# Mutating a nanobody against a DUF1801 domain-containing protein

The starting design was a 118-residue nanobody (VHH) that sat with all three CDRs against a patch of strands and loops on its target, a DUF1801 domain-containing protein from the Terrabacteria group. Nothing here was measured; every structure and outcome is a computed prediction.

Target sequence: MAGGKPAVTPEHILTGHTPEIVDLANQLRGLVRAAAAELAETAYPVWHAIGYRHPAAGYVCGIFPYADHLKVYFEHGRFLPDPAGVLEGDGQQTRYVRIQDEDELAAKAPALADLVTAGIGFKN

Starting nanobody: QVQLQESGGGLVQPGGSLRLSCAASGSISSLDARGWYRQVPGKERELVATISFNGYTNFADSARGRFTISRGNAKNTVYLQMNNLKPEDTAVYYCWSLRISSSSPSTWGQGTQVTVSS

Predicted complex (target, then binder):
């Protein structure tokens, strides 16, 4: 039987990563959803990422798992307030927050939630 | 708007190599994914390779192990190195770009012909 192509899921994106990275990614997914419940979560297989879109604001951020860390990217991160200084990167407008373990996630979680909220409010 | 321009296509013998280039200009985002699709007349465009800004690559099974994709540092240029070419690789190769944040469809180049023939 020729079947339809199954939808790519966040779990598919995380396949092949260590249990530690999967656990961190799932904690980050919870953090993003708790910061803004209206965000739609979608797998982005071309980027190997889990992305978040707001119905009015569009794309807000994405979780990009790596072998031993994760990055949460904000396309317009250069323009977001970052009083805690957690944004990194040298792109023309993109910035990211790096998360390597649970201690770093805990330390950066309030700033990440604020960045998600600010990203929703960013007009583009 | 991003604009894409291909170069490097041509005629090559089986077993040979070609390097395709795709220069991007205009409204470029560092989050853009880039890549190559190809089309044989009468068939749909098919994926060859993609590269995301974060270095993640994806290859069609027919290309895996023979083709590599890379991004130039100082220019918004993406390269497709095609080695051990086979007659079945004959197609028009299209440079491709997709913005993660965009609700707009993919952006395509004009295409460059690759012909593998003895």
């Amino acid at each position: 039987m020729a079947g339809g192509k199954p939808a790519v899921t966040p779990e598919h994106i995380l396949t092949g990563h260590t249990p530690e990275i999967v656990d961190l990614a799932n904690q980050l997914r919870g953090l993003v959803r708790a910061a803004a419940a209206e965000l739609a979560e979608t797998a982005y297989p071309v980027w190997h990422a889990i992305g978040y879109r707001h119905p009015a604001a569009g794309y807000v951020c994405g979780i990009f798992p790596y072998a031993d860390h994760l990055k949460v990217y904000f396309e317009h991160g250069r323009f977001l307030p970052d009083p805690a200084g957690v944004l990194e990167g040298d792109g023309q407008q993109t910035r990211y927050v790096r998360i390597q373990d649970e201690d770093e996630l805990a330390a950066k979680a309030p700033a990440l939630a604020d960045l998600v909220t600010a990203g929703i409010g960013f007009k583009n | 708007q991003v604009q894409l321009q291909e170069s490097g296509g041509g005629l090559v013998q089986p077993g040979g190599s070609l390097r395709l280039s795709c220069a991007a200009s205009g409204s470029i985002s560092s989050l853009d994914a880039r890549g190559w699709y190809r089309q044989v007349p009468g068939k749909e465009r098919e994926l060859v390779a993609t590269i995301s800004f974060n270095g993640y690559t994806n290859f069609a099974d027919s290309a895996r192990g023979r083709f590599t994709i890379s991004r130039g540092n100082a220019k918004n240029t993406v390269y497709l190195q095609m080695n051990n070419l086979k007659p079945e690789d004959t197609a028009v190769y299209y440079c491709w770009s997709l913005r993660i944040s965009s609700s707009s469809p993919s952006t395509w180049g004009q295409g460059t012909q690759v012909t593998v023939s003895s």

Numbering is sequential along each chain and follows no antibody scheme. Binder residues L31, A33, S52, F53, L98 and I100 surrounded the target's W47. Nearby, binder W96 lay against target V46 and binder Y56 against target H48. Binder S29 and S101 hydrogen-bonded to target E75, and binder S30 to target T94.

Each candidate was made from, and compared with, the best design so far, called the parent sequence. All mutations are in the binder.

## 1. Y56->M

Y56 in CDR2 rested against target H48. Changing it to methionine was predicted to make the nanobody bind far worse. No reliable pose emerged, so there were no new contacts to inspect. A flexible chain may be a poor substitute for a flat ring beside a histidine.

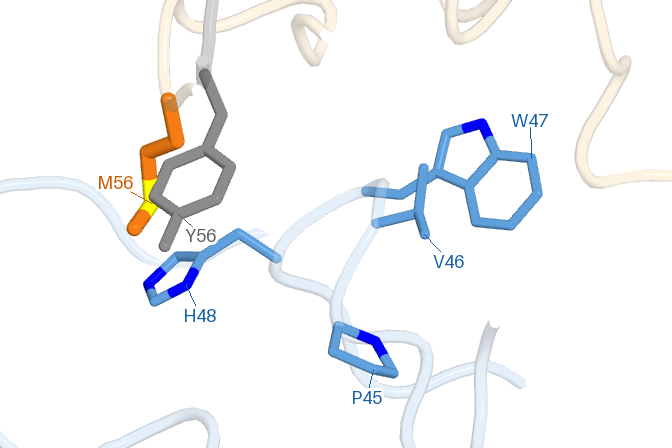
Y56->M, with the old side chain in gray, the new one in orange, and target P45, V46, W47 and H48 in blue. Only one of the repeated predictions is pictured each time, with dashes for its possible hydrogen bonds; some don't hold up in repeat predictions, and the text doesn't count them.

## 2. A33->G

A33 in CDR1 touched target W47. In the glycine variant, the predicted hold on the target was weaker, and the binder could not be placed with confidence. Glycine removes the methyl group and loosens the backbone, and either could have mattered.

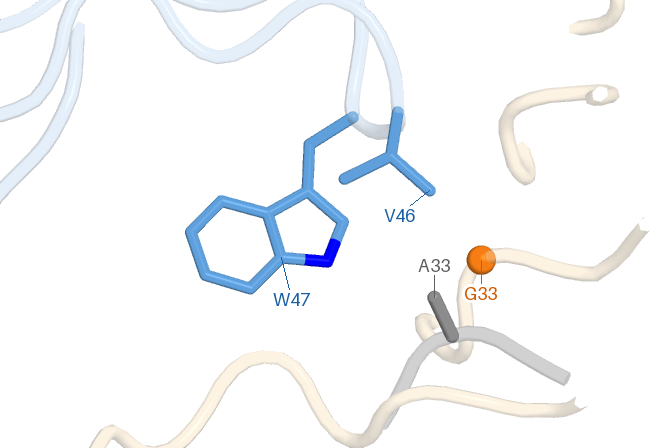
A33->G beside target V46 and W47.

## 3. S52->A

S52 in CDR2 also lay against target W47. Modelling alanine there suggested better binding, and this candidate became the parent sequence.

A52 kept the W47 contact, although binder L31 left target Y73 and binder I100 lost its backbone hydrogen bond to target R53. The likely benefit was that a small nonpolar group suited the tryptophan better than a hydroxyl, which is costly to bury without a partner.

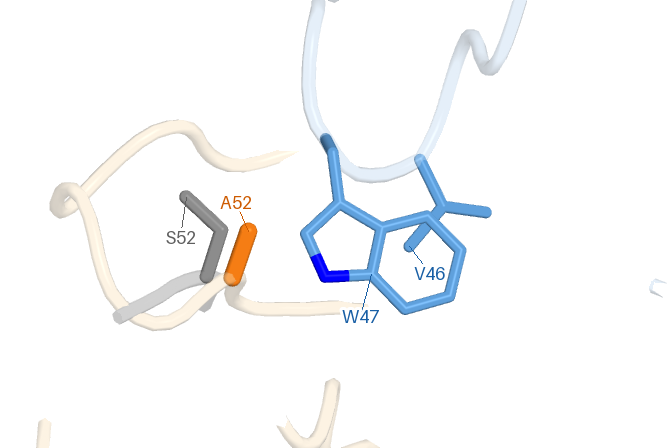
S52->A beside target V46 and W47.

## 4. I100->F

I100 in CDR3 contacted target Y44, W47 and Y59. With phenylalanine, the computed interface was worse than that of the parent sequence.

F100 kept all three partners and reached target F64, but binder S101 lost its hydrogen bond to target E75. The larger ring may have nudged the loop, buying nonpolar contact at the expense of a polar one.

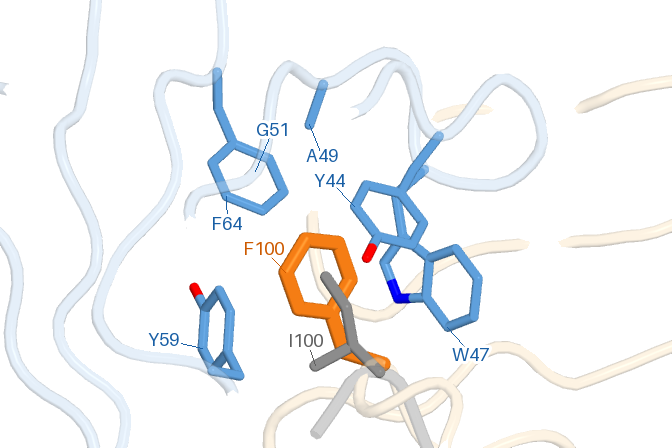
I100->F among target Y44, W47, Y59 and F64.

## 5. A52->Q

A52 presented only a methyl group to target W47. The glutamine variant looked, in prediction, like a far worse binder than the parent sequence, and it had no dependable pose. A long polar side chain was probably hard to accommodate against the tryptophan.

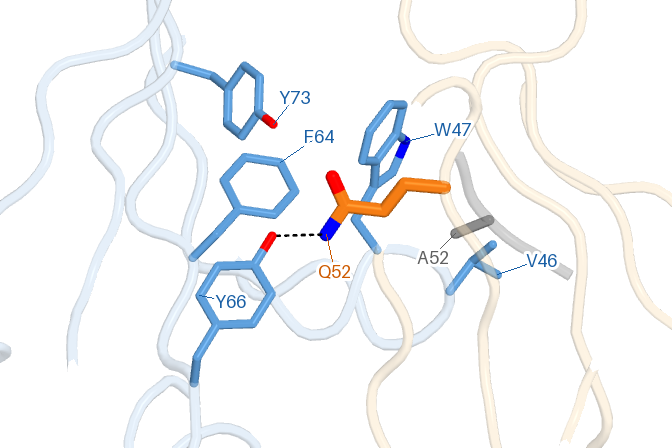
A52->Q with target V46, W47, F64, Y66 and Y73.

## 6. L98->G

L98 in CDR3 leaned on target W47. The prediction was that binding would improve greatly if glycine were introduced, so G98 joined A52 in the parent sequence.

G98 only grazed W47, but binder W96 now reached that ring. Binder T50 also met target V46, and binder L31 regained target Y73 while losing a contact with target E75. The leucine may have been propping the surfaces apart, or glycine may have allowed a better loop shape. A side chain can touch the target and still be in the way.

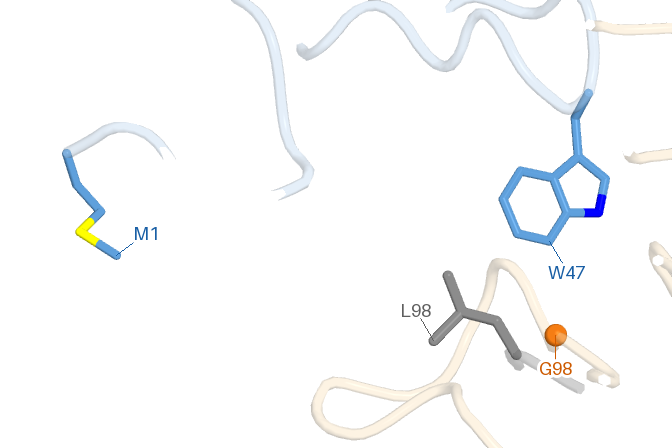
L98->G with target M1 and W47.

## 7. A52->F + Y56->S

A52 sat against target W47, and Y56 against target H48. Together, these mutations made the modelled binding far worse and left no trustworthy pose. Crowding at 52 and loss of the ring at 56 were both plausible causes, and this candidate could not separate them.

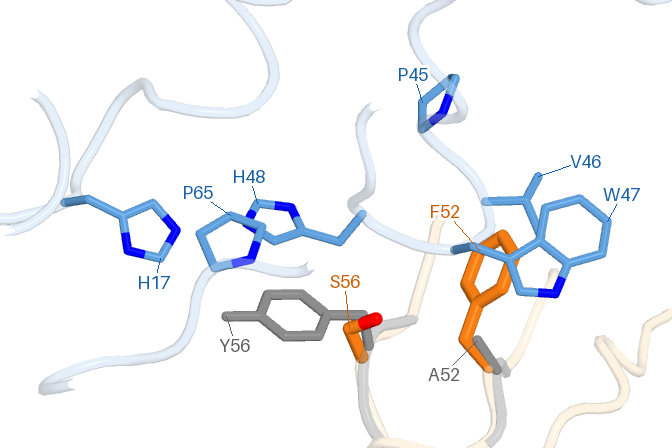
A52->F + Y56->S laid onto the earlier design's pose, with target H17, P45, V46, W47, H48 and P65.

## 8. Y56->H + S103->Y

Y56 contacted target H48, while S103 in CDR3 only brushed target R53. In this variant, the predicted grip on the target was weaker.

H56 stayed against H48, and Y103 settled onto R53. Elsewhere, packing was lost between binder N54 and target Y66, binder W96 and target W47, and binder S101 and target E75. Those losses may have outweighed the new contact, but neither mutation could be blamed alone.

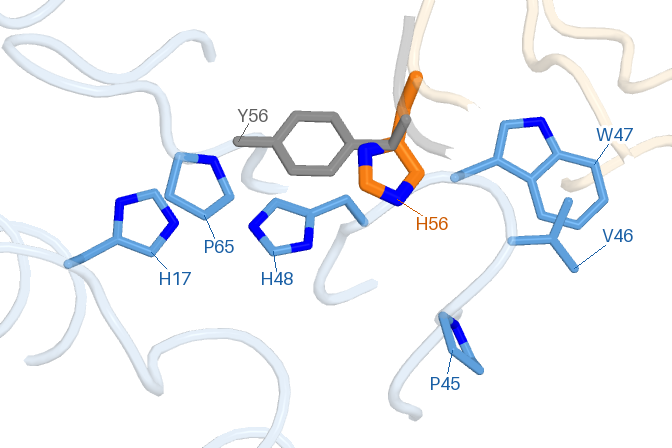
Y56->H with target H17, P45, V46, W47, H48 and P65.

## 9. Y56->L

The parent sequence still had Y56 against target H48. Evaluating leucine there suggested far poorer predicted binding.

L56 still touched H48, but binder N54 lost its hydrogen bond to the backbone of target W47. Merely reaching H48 was apparently not enough. Taken with the methionine result, this suggested that the tyrosine's shape helped seat CDR2.

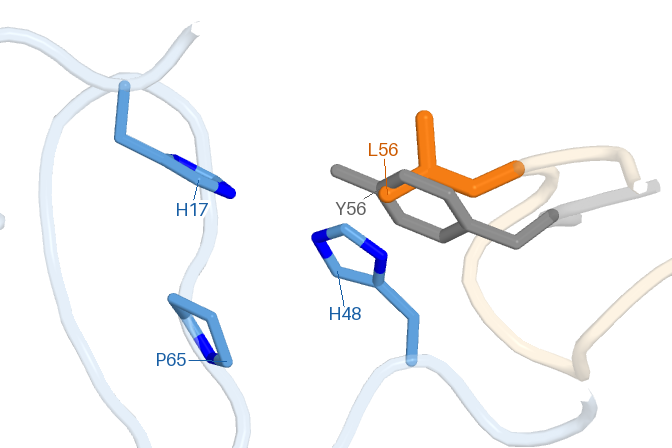
Y56->L near target H17, H48 and P65.

## 10. F53->W

F53 in CDR2 nestled among target W47, F64 and Y73. With tryptophan, the computed interface was about equal to that of the parent sequence, which kept F53.

W53 held the same partners. Binder D32 gained packing and a hydrogen bond with target W47, and binder N54 gained a hydrogen bond to target Y66. In exchange, binder S30 lost its bond to target T94, and binder L31 lost both its backbone bond to W47 and its contact with Y73. The gains and losses seemed to cancel.

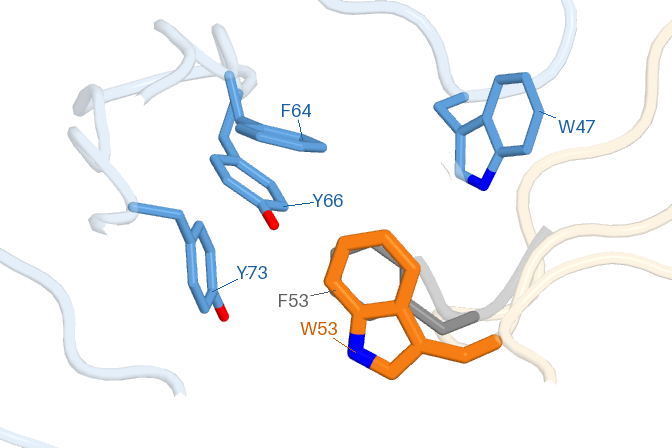
F53->W among target W47, F64, Y66 and Y73.

## 11. A33->M

The methyl group of A33 lay against target W47. With methionine introduced, binding was expected to weaken sharply, and no convincing pose was found. Since glycine had also fared worse, this spot seemed to suit a methyl group while leaving little room for a long side chain.

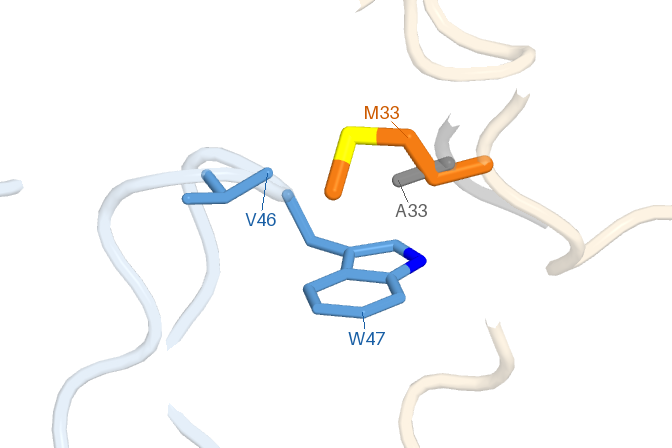
A33->M beside target V46 and W47.

## 12. S30->D + N58->Y

S30 in CDR1 hydrogen-bonded to target T94, and N58 in CDR2 hardly reached target V46. The pair of mutations was predicted to make the nanobody bind better, and both entered the parent sequence.

D30 lay against target G91, Q92 and T94, hydrogen-bonding to the backbone of Q92, Q93 and T94 and to the T94 side chain. Y58 covered target P45 and V46, while binder S102 lost a backbone hydrogen bond to target R53.

A carboxylate is well suited to gathering the backbone NH groups of a loop, and aromatic rings pack well against proline. Either mutation could have driven the gain, since neither was tried alone.

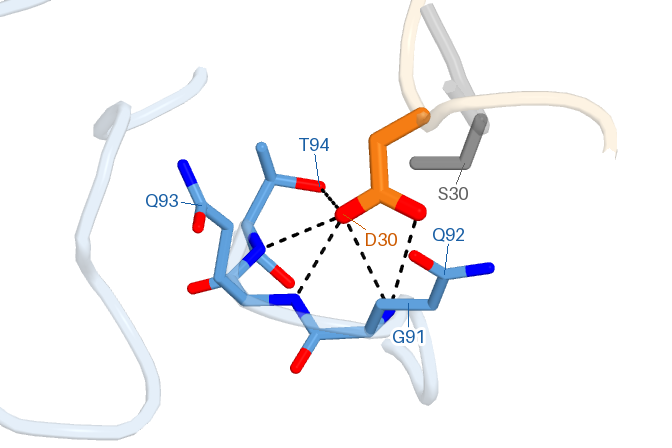
S30->D beside target G91, Q92, Q93 and T94.

## 13. I28->L

I28 in CDR1 hydrogen-bonded through its backbone to target Q92. As modelled, the leucine variant looked like neither a better nor a worse binder, so I28 stayed. L28 made only glancing contact with Q92, which suggested that neither that bond nor the side chain's branching mattered much.

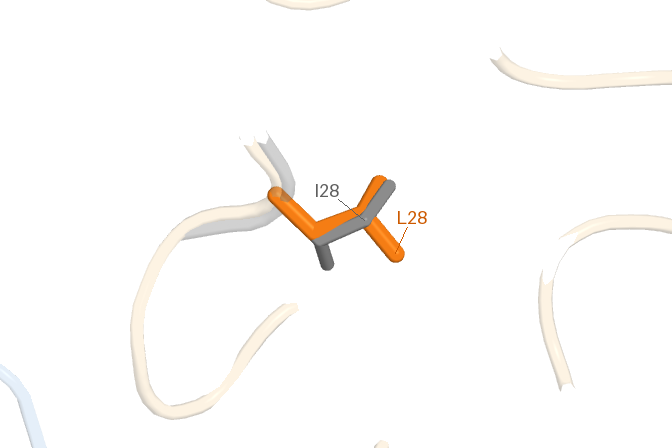
I28->L, with no target residue close enough to be drawn.

## 14. G98->S

G98 scarcely touched target W47. In the serine variant, the binder's computed hold was weaker.

S98 pressed against W47, and binder W96 lost its contact with that ring. This echoed the leucine case: even a small side chain at 98 seemed to keep W96 from closing in.

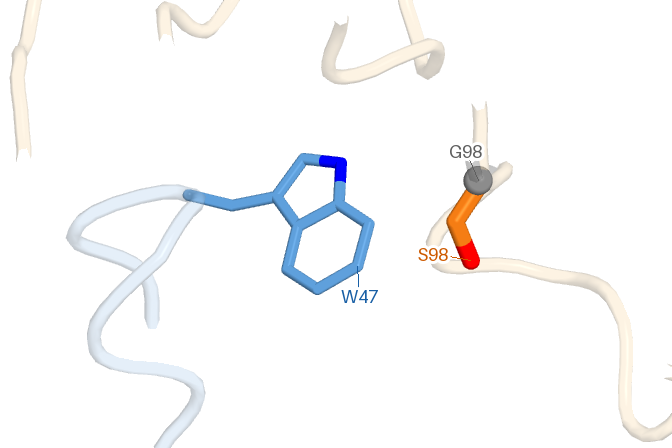
G98->S beside target W47.

## 15. A52->F + Y58->G

A52 touched target W47, and Y58 covered target P45 and V46. Modelling the pair suggested poorer binding, so the parent sequence was retained.

F52 reached target W47 and F64, while G58 had no consistent contact. Binder S29 gained a hydrogen bond to target E75, and binder L31 met target F64 and E75. However, binder D30 lost its packing against target G91 and Q92 and its bond to the Q92 backbone. Phenylalanine could therefore fit at 52, perhaps by shifting the binder, but its effect could not be separated from the loss of Y58.

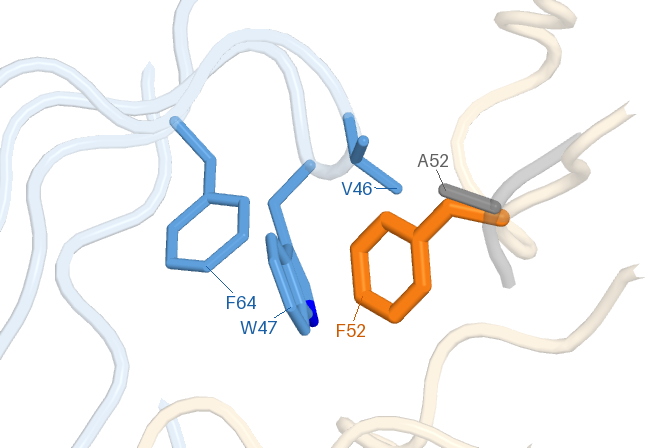
A52->F with target V46, W47 and F64.

## The best design and what this target wants

The best design was candidate 12, carrying S30->D + S52->A + N58->Y + L98->G. It was predicted to bind far better than the starting design, with a confidently modelled interface.

Final sequence: QVQLQESGGGLVQPGGSLRLSCAASGSISDLDARGWYRQVPGKERELVATIAFNGYTYFADSARGRFTISRGNAKNTVYLQMNNLKPEDTAVYYCWSGRISSSSPSTWGQGTQVTVSS

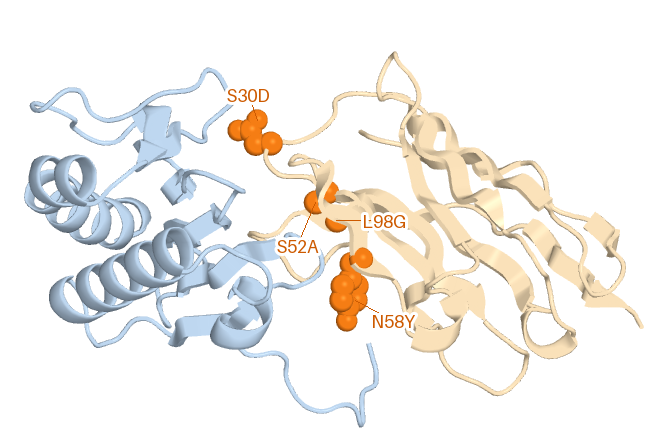
The whole final complex, with the target in pale blue, the binder in pale orange and the side chains that differ from the start as orange spheres.

The predictions favor a binder that makes room for target W47, with alanine at 33 and 52 and glycine at 98. Larger nonpolar binder residues complete the enclosure: phenylalanine or tryptophan at 53, tryptophan at 96 and isoleucine at 100.

Around that center, they favor binder Y56 against target H48. As a pair, they also favor binder D30 at the target's G91 to T94 loop and binder Y58 over target P45 and V46. In the final model, target E75 formed a salt bridge with binder R99 and a hydrogen bond with binder S101, though neither position was mutated.

The predictions argue against glycine or methionine at 33, glutamine at 52, leucine or methionine at 56, leucine or even serine at 98, and phenylalanine at 100. Phenylalanine at 52 and histidine or serine at 56 are also suspect, though each appeared only alongside another mutation.